# Substitutions in a minibinder against a DUF86 protein

The surface this binder covered was built mostly from helices. It combined aromatic and other nonpolar side chains with charged ones, including several arginines. It belonged to a DUF86 domain-containing protein from Alphaproteobacteria, and the 66-residue minibinder met it mainly with its third helix and the loop leading into that helix. Every structure and binding outcome described here was computed, and none was measured.

Target sequence: MTANRLPDYLDHMRLAASEALDFLEGSSFNTFAEDRRTQKAVFMSLIFIGEAAARILERFPDFTAAHPEIAWVEMRGMRNRLTHVYFEVDLAIIWNTVQQELPRLLRSLEPQ

Starting binder: MKEKLRKRFKEFLKENGIDEELYDEYFEKAWKEIEELGFDDLSEELLIYFLKEKGLMWQLDAEEEQ

Co-folded model of the target and the binder:
């Protein structure tokens, strides 16, 4: 088996982005802000997106340089913030990330 | 719940060709993360999603380092 795992990391990223959008489908910010289980499911998805971004940044820097439209470093930063449970989580930032950034990410990751 | 998820996770790893020696190690690592992040009150389906993604990511990491 050839060892190029970039497509697999990208597949993980696409799946996690789709899941986060599905978790919030039909929700308002107020509903999201009061639903701790949905918040955690969204956190899971964003953490996975950031983990994949971190691996791609580290192992495939030519690919990330060729795709500056994808916010690699910002996604890694979001994962770092979410995994430090003693830091305050800003739900408005999470909400806007899912609503505004993930659809753009998915379009950028569409296979040809 | 935990033992049911352990069984489902091991079946998943087997289907993906992961070495049986790693099954309990990967499960316990992933379960520790679930507890540390406070995810243990999530549905079985979300928990198995988490477990599957961690297991696959760790396998990909190991293969890339070789």
């Amino acid at each position: 088996m050839t060892a190029n795992r970039l497509p697999d990391y990208l597949d993980h990223m696409r799946l996690a982005a789709s899941e986060a959008l599905d978790f919030l489908e039909g929700s308002s910010f107020n509903t999201f802000a009061e639903d701790r289980r949905t918040q955690k499911a969204v956190f899971m998805s964003l953490i996975f997106i950031g983990e994949a971004a971190a691996r791609i940044l580290e192992r495939f820097p030519d690919f990330t340089a060729a795709h500056p439209e994808i916010a690699w470093v910002e996604m890694r930063g979001m994962r770092n913030r979410l995994t430090h449970v003693y830091f305050e989580v800003d739900l408005a930032i999470i909400w806007n990330t899912v609503q505004q950034e993930l659809p753009r990410l998915l379009r950028s990751l569409e296979p040809q | 719940m935990k033992e049911k998820l352990r069984k489902r996770f091991k079946e998943f790893l087997k289907e993906n060709g992961i070495d049986e020696e790693l099954y309990d190690e990967y499960f316990e690592k992933a379960w520790k993360e679930i507890e540390e992040l406070g995810f243990d009150d999530l549905s079985e389906e979300l928990l198995i999603y988490f477990l599957k993604e961690k297991g696959l990511m760790w396998q990909l990491d190991a293969e890339e380092e070789q």

Each step made one substitution in the best design so far, and a substitution was carried forward only if it improved the prediction.

## Step 1: Lys54→Val

Binder Lys54, in the third helix, lay against target Phe48 and formed a salt bridge with target Glu51. With valine there, predicted binding was essentially unchanged, and lysine stayed. Valine lost the salt bridge but still touched Phe48, which suggested that the charge pair was dispensable.

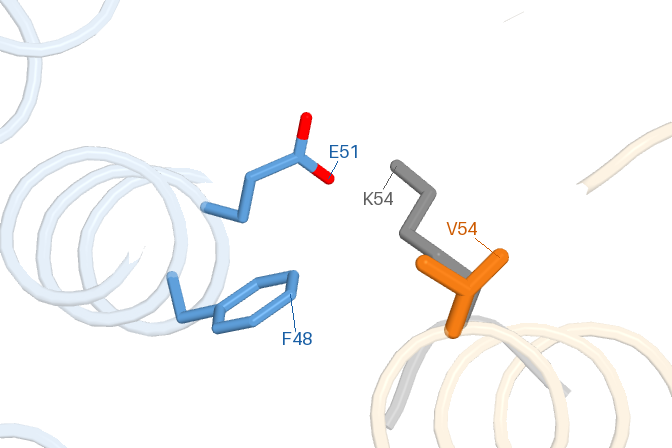
Lys54→Val beside target Phe48 and Glu51, with the old side chain in gray, the new one in orange and target residues in blue. The close-ups each come from a single predicted structure, whose polar contacts are dashed; a bond that most other predictions lack is treated as absent in the text.

## Step 2: Gly38→Tyr

Gly38, in the binder's loop, made a backbone hydrogen bond to target Lys40. Substituting tyrosine was predicted to weaken binding. The variant could not be placed reliably on the target, so its contacts offered no explanation. A bulky ring may have been hard for this loop to accommodate.

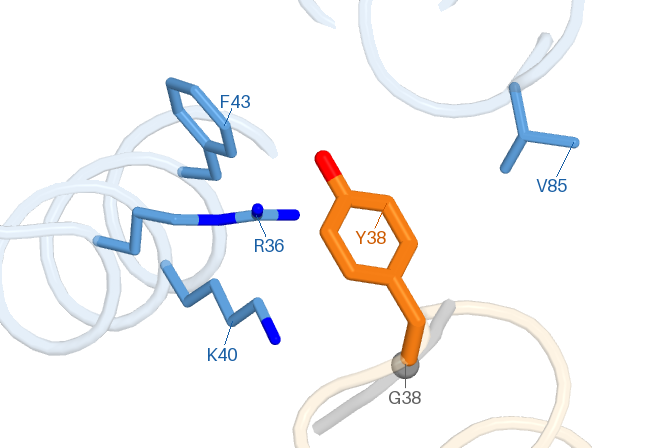
Gly38→Tyr, with the variant laid onto the earlier design's pose, near target Arg36, Lys40, Phe43 and Val85.

## Step 3: Met57→His

Met57, in the binder's third helix, nestled among target Tyr9, His12, Ala52 and Arg55. The histidine variant was less likely to bind, by the model. Its position on the target was uncertain, but one possibility is that a rigid ring could not adapt to this site as a flexible chain could.

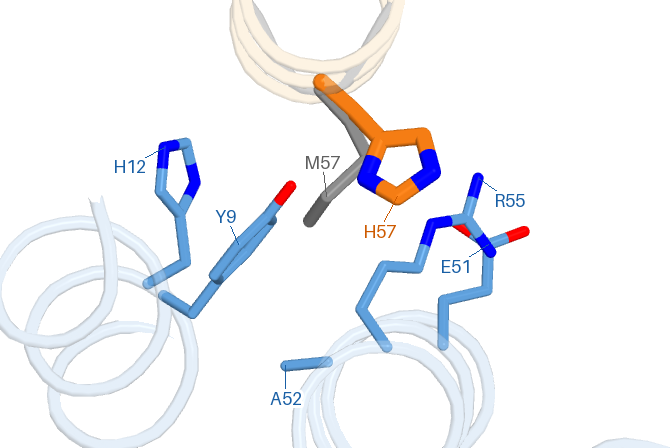
Met57→His, superimposed on the earlier design's pose, with target Tyr9, His12, Glu51, Ala52 and Arg55.

## Step 4: Lys54→Ser

Serine next replaced binder Lys54, the neighbor of target Phe48 and Glu51. Predicted binding was reduced, leaving the starting design in place. No dependable pose emerged. Since valine had been tolerated without the salt bridge, serine more plausibly suffered from having too little nonpolar surface to offer Phe48.

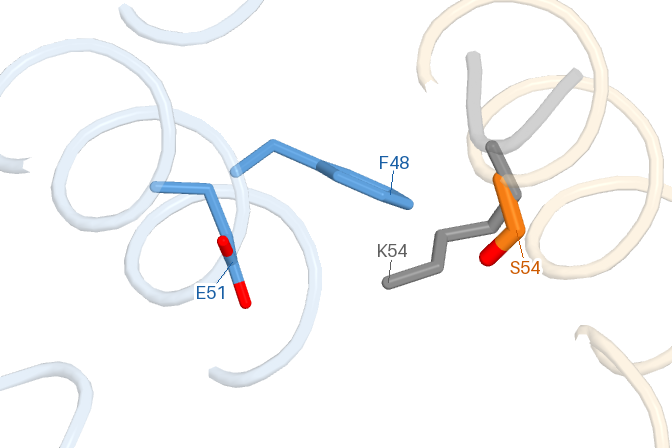
Lys54→Ser with target Phe48 and Glu51.

## Step 5: Glu63→Leu

Near the end of the third helix, binder Glu63 formed a salt bridge with target Arg5. Leucine was predicted to strengthen binding greatly and was carried forward.

Leu63 rested against Arg5, and far away in the loop, binder Phe39 gained contact with target Ile47. Exposed salt bridges often contribute little because water solvates both partners well. Covering the hydrocarbon part of the arginine may have been worth more than pairing with its charge.

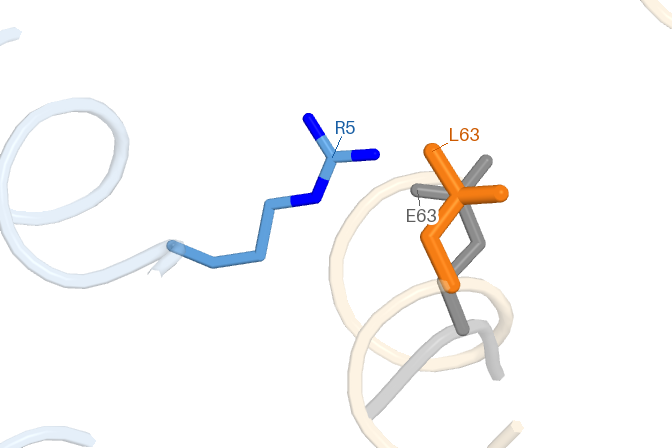
Glu63→Leu next to target Arg5.

## Step 6: Gly38→Arg

In the design now carrying Leu63, arginine replaced binder Gly38, which had a backbone hydrogen bond to target Lys40. The variant was expected to be a stronger binder and became the best design so far.

Arg38 kept that bond, and neighboring binder Leu37 gained a backbone hydrogen bond to target Tyr86. The new side chain had no steady partner of its own, so any benefit was probably indirect, perhaps through the shape of the loop.

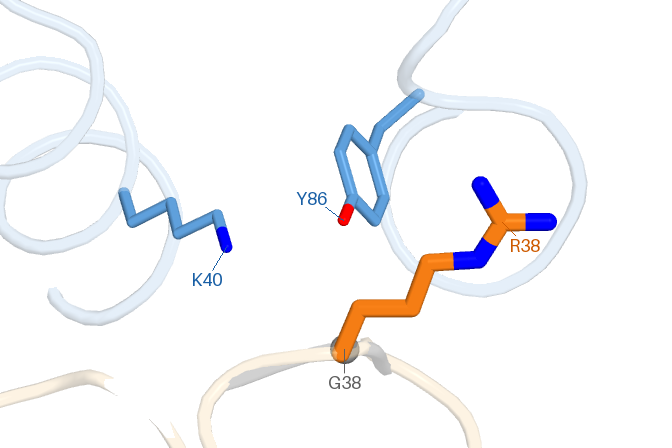
Gly38→Arg with target Lys40 and Tyr86.

## Step 7: Ser43→Asp

Ser43, farther along the binder's loop, had no lasting contact with the target. Predicted binding improved with aspartate, and the substitution was kept.

Asp43 formed a salt bridge with target Arg37. Binder Leu46 now reached that arginine too, while binder Tyr49 lay against target Glu19 and Phe23. The charge pair may have steadied Arg37 and helped seat the start of the third helix.

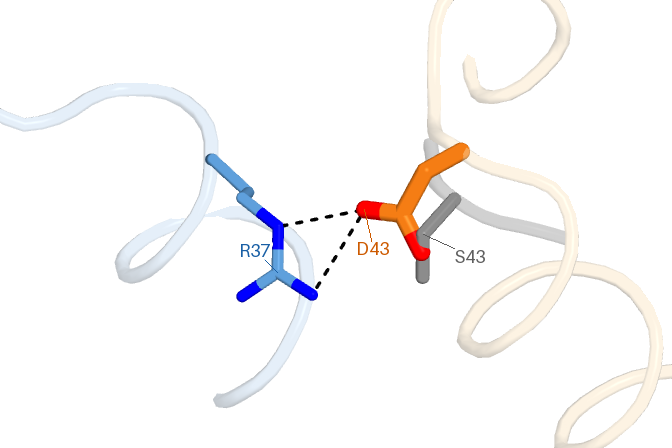
Ser43→Asp beside target Arg37.

## Step 8: Met57→Lys

Lysine took the place of binder Met57 among target Tyr9, His12, Ala52 and Arg55. Predicted binding stayed about level, so methionine remained.

Lys57 only grazed target His12 and Glu51. Binder Lys54 and Leu56 lost touch with target Phe48 and His12, respectively, while binder Glu64 and Glu65 gained salt bridges to target Arg55. These gains may have offset the lost packing, and lysine's flexibility may have made it easier to accommodate than histidine.

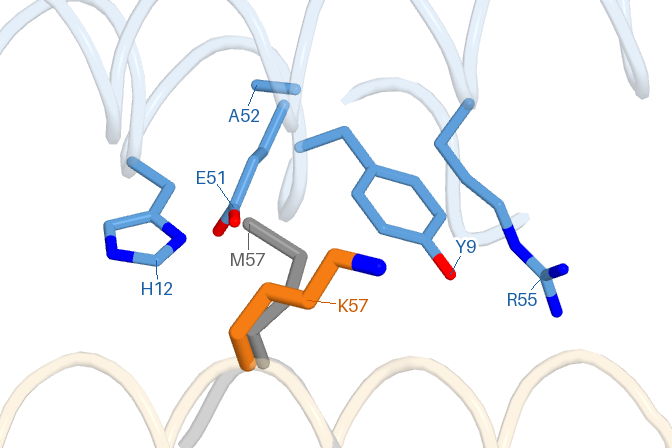
Met57→Lys among target Tyr9, His12, Glu51, Ala52 and Arg55.

## Step 9: Leu46→Phe

Early in the third helix, binder Leu46 sat against target Phe23, Arg37 and Ala41. Phenylalanine was predicted to weaken binding sharply and was discarded.

The ring still touched Phe23 and Ala41 but not Arg37, and a new contact between binder Arg38 and target Phe87 did not make up the difference. Both side chains are nonpolar, so size or shape was the likely problem.

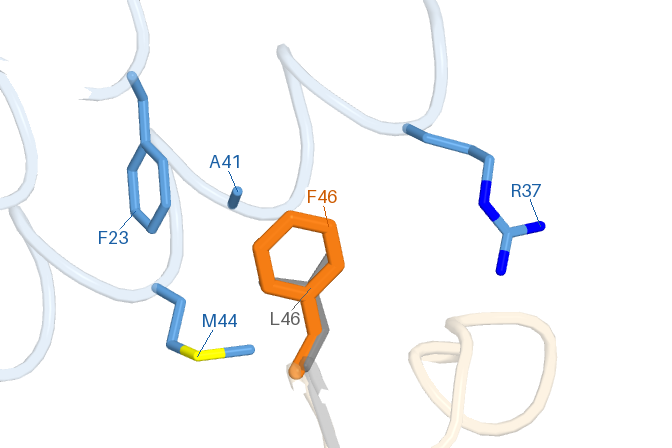
Leu46→Phe with target Phe23, Arg37, Ala41 and Met44.

## Step 10: Gln66→Tyr

The binder's last residue, Gln66, only brushed target Met1. With tyrosine there, the design was expected to be a weaker binder, and glutamine stayed.

Tyr66 found no steady partner, and binder Lys54 came away from target Phe48. That contact had also disappeared in step 8 without a net penalty, so the contacts did not clearly explain this result.

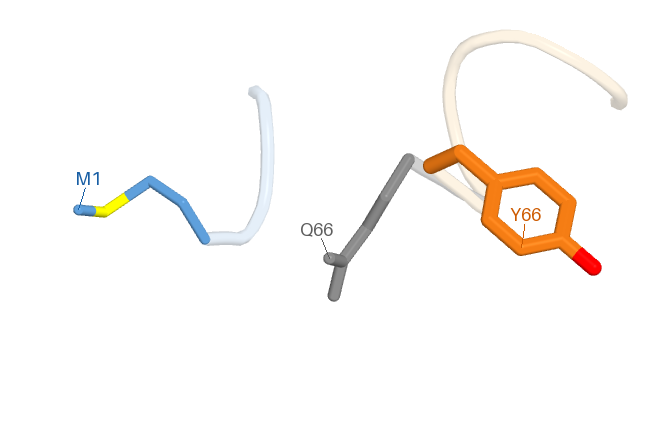
Gln66→Tyr near target Met1.

## Step 11: Asp43→Tyr

Binder Asp43, the loop residue paired with target Arg37, was changed to tyrosine. The variant was far less likely to bind, by the model, and aspartate was retained.

Tyr43 leaned on Arg37 without a salt bridge, and binder Leu46 traded its contact with that arginine for one with target Met44. Together with the serine comparison, this suggested that negative charge mattered here, and that simply touching the arginine was insufficient.

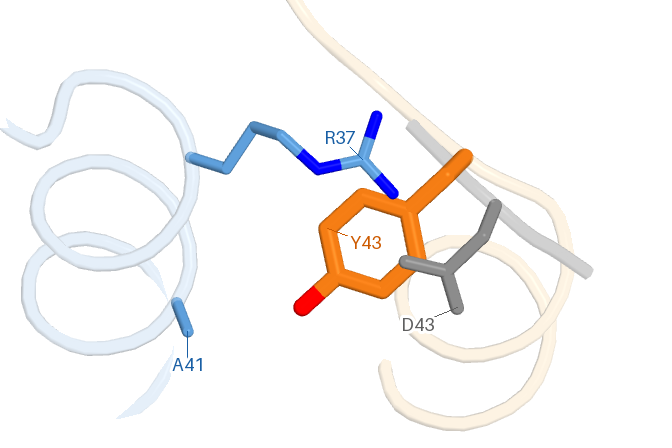
Asp43→Tyr beside target Arg37 and Ala41.

## Step 12: Arg38→Ile

Isoleucine replaced binder Arg38, which held the backbone hydrogen bond to target Lys40. Predicted binding was reduced, so arginine stayed.

Ile38 made only glancing contact with target Leu82, Thr83 and Val85, and the loop's contacts were rearranged. Binder Asp40 and Asp41 gained backbone hydrogen bonds to Lys40, and binder Phe39 reached target Phe43. However, Asp41 lost its salt bridge to Lys40, and binder Leu37 left target Ile47 and Thr83. As with tyrosine, a bulky hydrophobic side chain may have suited this loop position poorly.

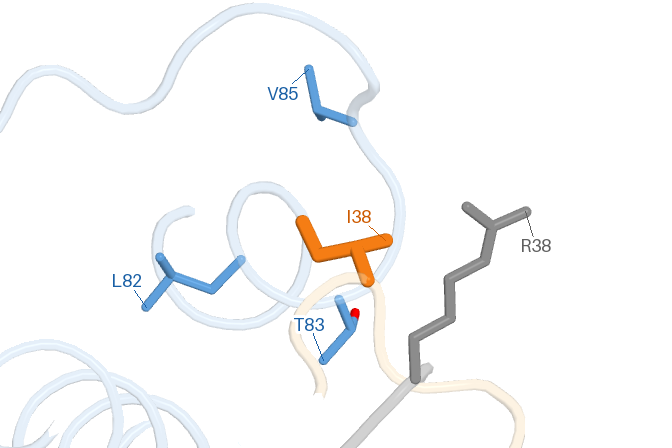
Arg38→Ile, with the old binder laid onto the new pose, near target Leu82, Thr83 and Val85.

## Step 13: Glu53→Met

In the middle of the third helix, binder Glu53 hydrogen-bonded to target His12 and touched target Phe48. Methionine was predicted to strengthen binding and joined the best design so far.

Met53 settled against target His12, Leu15, Ala16 and Phe48. Binder Met57 also reached target Glu51, and binder Leu60 gained a backbone hydrogen bond to target Tyr9, although binder Leu37 and Leu56 left target Ile47 and His12, respectively. This largely nonpolar patch probably favored a hydrophobic side chain over a carboxylate, which is costly to strip of water.

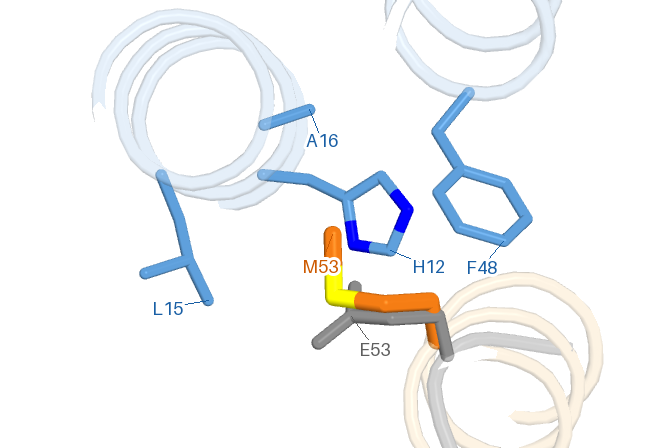
Glu53→Met among target His12, Leu15, Ala16 and Phe48.

## Step 14: Leu46→Glu

Binder Leu46, still against target Phe23, Arg37 and Ala41, became glutamate. Predicted binding was greatly reduced, and leucine stayed.

Glu46 touched only Phe23 and formed no salt bridge with Arg37. Binder Phe39 also exchanged target Tyr86 for Ile47. Placing a charge against a nonpolar surface while losing leucine's fit was the likely cost, even with an arginine nearby.

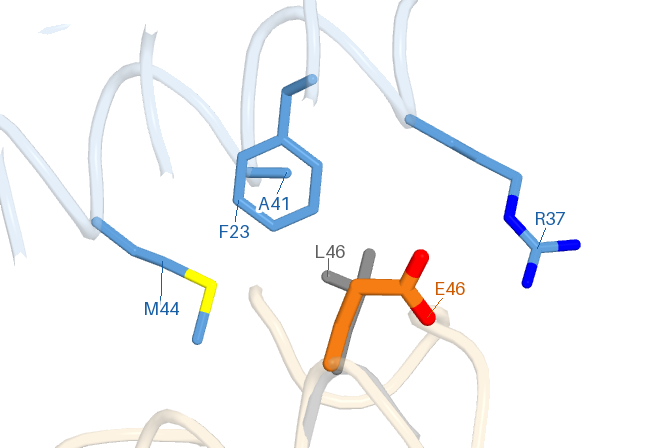
Leu46→Glu with target Phe23, Arg37, Ala41 and Met44.

## Step 15: Arg38→Gly

This step returned binder Arg38, with its backbone hydrogen bond to target Lys40, to the original glycine. The variant was about as likely to bind, by the model, and arginine remained.

Glycine preserved the bond, while binder Phe39 shifted from target Tyr86 to Ile47. The advantage seen in step 6 did not reappear in this later design. The backbone bond, shared by glycine and arginine, may have mattered more than the side chain.

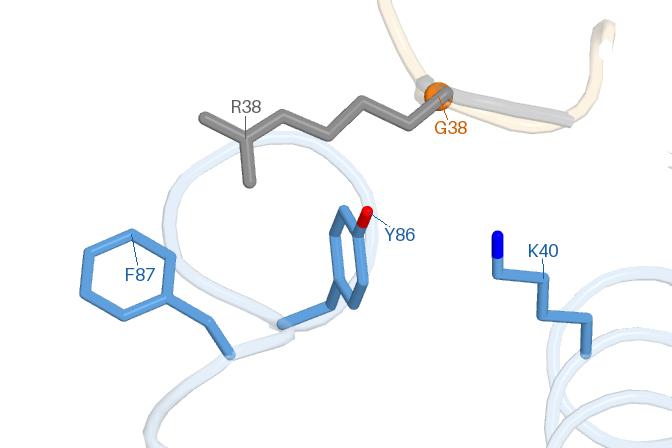
Arg38→Gly with target Lys40, Tyr86 and Phe87.

## Step 16: Asp40→Gly

Asp40, in the binder's loop, had no consistent target partner. Glycine left predicted binding about the same and was not adopted.

Gly40 lightly touched target Lys40. The backbone hydrogen bonds to target Tyr86 and Lys40 each slid along by one residue, to binder Arg38 and Phe39. Phe39 also met target Phe43, while binder Asp41 lost its salt bridge. The loop apparently found a different but comparable fit.

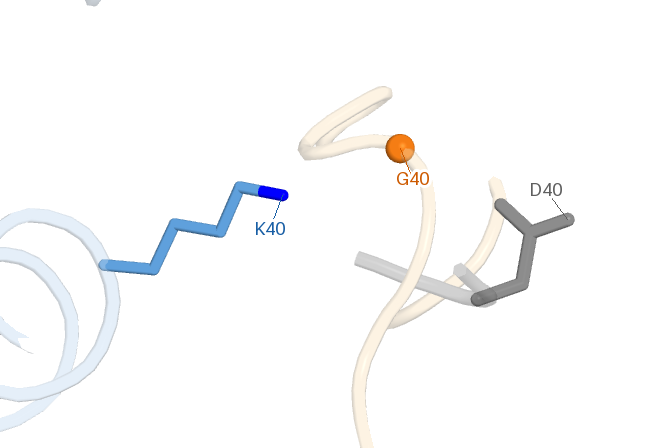
Asp40→Gly, with the old binder superimposed on the new pose, beside target Lys40.

## Step 17: Gly55→Ala

Binder Gly55 lay within the third helix without engaging the target. Alanine made no appreciable difference to predicted binding, and glycine stayed. Ala55 likewise found no partner, and binder Met57 lost contact with target Glu51. Alanine generally favors helices more than glycine does, but no benefit showed here.

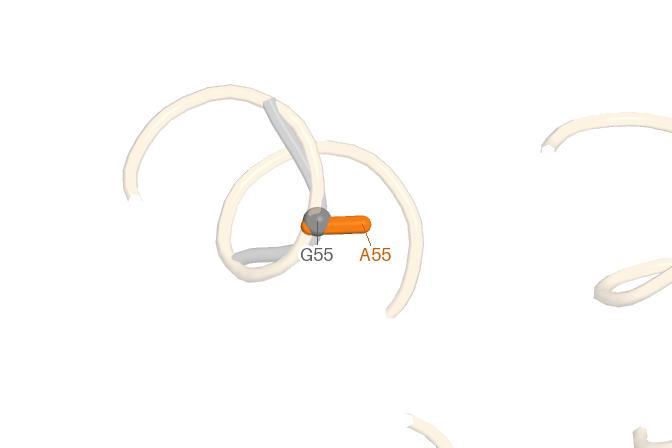
Gly55→Ala, with no target residue close enough to be drawn.

## Step 18: Met53→Val

Valine replaced binder Met53, which spanned target His12, Leu15, Ala16 and Phe48. The variant was expected to bind about equally well, so methionine was retained.

Val53 reached only Phe48. Binder Leu37 and Leu60 gained contact with target Ile47 and Arg5, respectively, while binder Met57 left target Glu51 and Leu60 lost its backbone bond to target Tyr9. The gain in step 13 may therefore have owed more to replacing a charge with nonpolar surface than to methionine's reach.

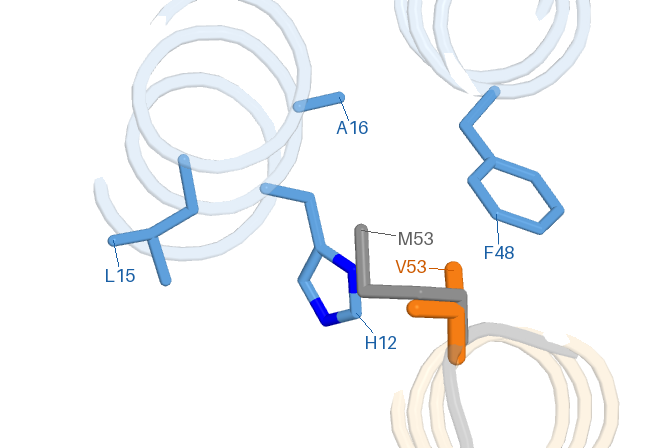
Met53→Val among target His12, Leu15, Ala16 and Phe48.

## The final design: Gly38→Arg, Ser43→Asp, Glu53→Met and Glu63→Leu

The best design overall was the one made in step 13. It was expected to be a much stronger binder than the starting design, and its interface was predicted with confidence.

Final binder: MKEKLRKRFKEFLKENGIDEELYDEYFEKAWKEIEELRFDDLDEELLIYFLKMKGLMWQLDALEEQ

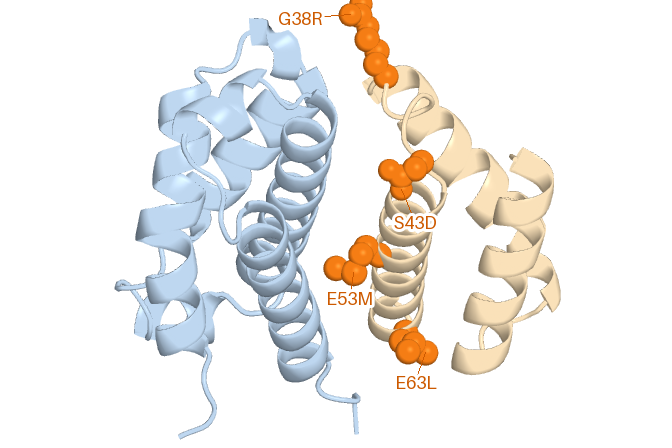
The whole final complex, with the target in pale blue, the binder in pale orange and the side chains that differ from the start as orange spheres.

## What this target wants from a binder

The predictions favored a largely nonpolar face on the binder's third helix. Binder Tyr49 and Phe50, which were never varied, covered target Met44 and Phe48. Binder position 46 did best with leucine against target Phe23, Arg37 and Ala41. Position 53 favored methionine or valine beside Phe48, and position 54 accepted lysine or valine against the same ring. Position 57 tolerated the flexible chains of methionine and lysine, and position 63 strongly favored leucine over glutamate beside target Arg5.

In the binder's loop, the predictions favored aspartate at position 43, paired with target Arg37, and arginine or glycine at position 38, preserving the backbone bond to target Lys40. Salt bridges from binder Asp41, Asp61 and Glu65 to target Lys40, Arg55 and Arg59, respectively, also lined the modelled interface, though those binder residues were never substituted.

The binder residues to avoid, by the model, were phenylalanine or glutamate at 46 and tyrosine at 43 above all, followed by tyrosine or isoleucine at 38, serine at 54, histidine at 57 and tyrosine at 66. Charge matching alone was a poor guide: the predictions favored an acidic partner for target Arg37 but a nonpolar one for target Arg5.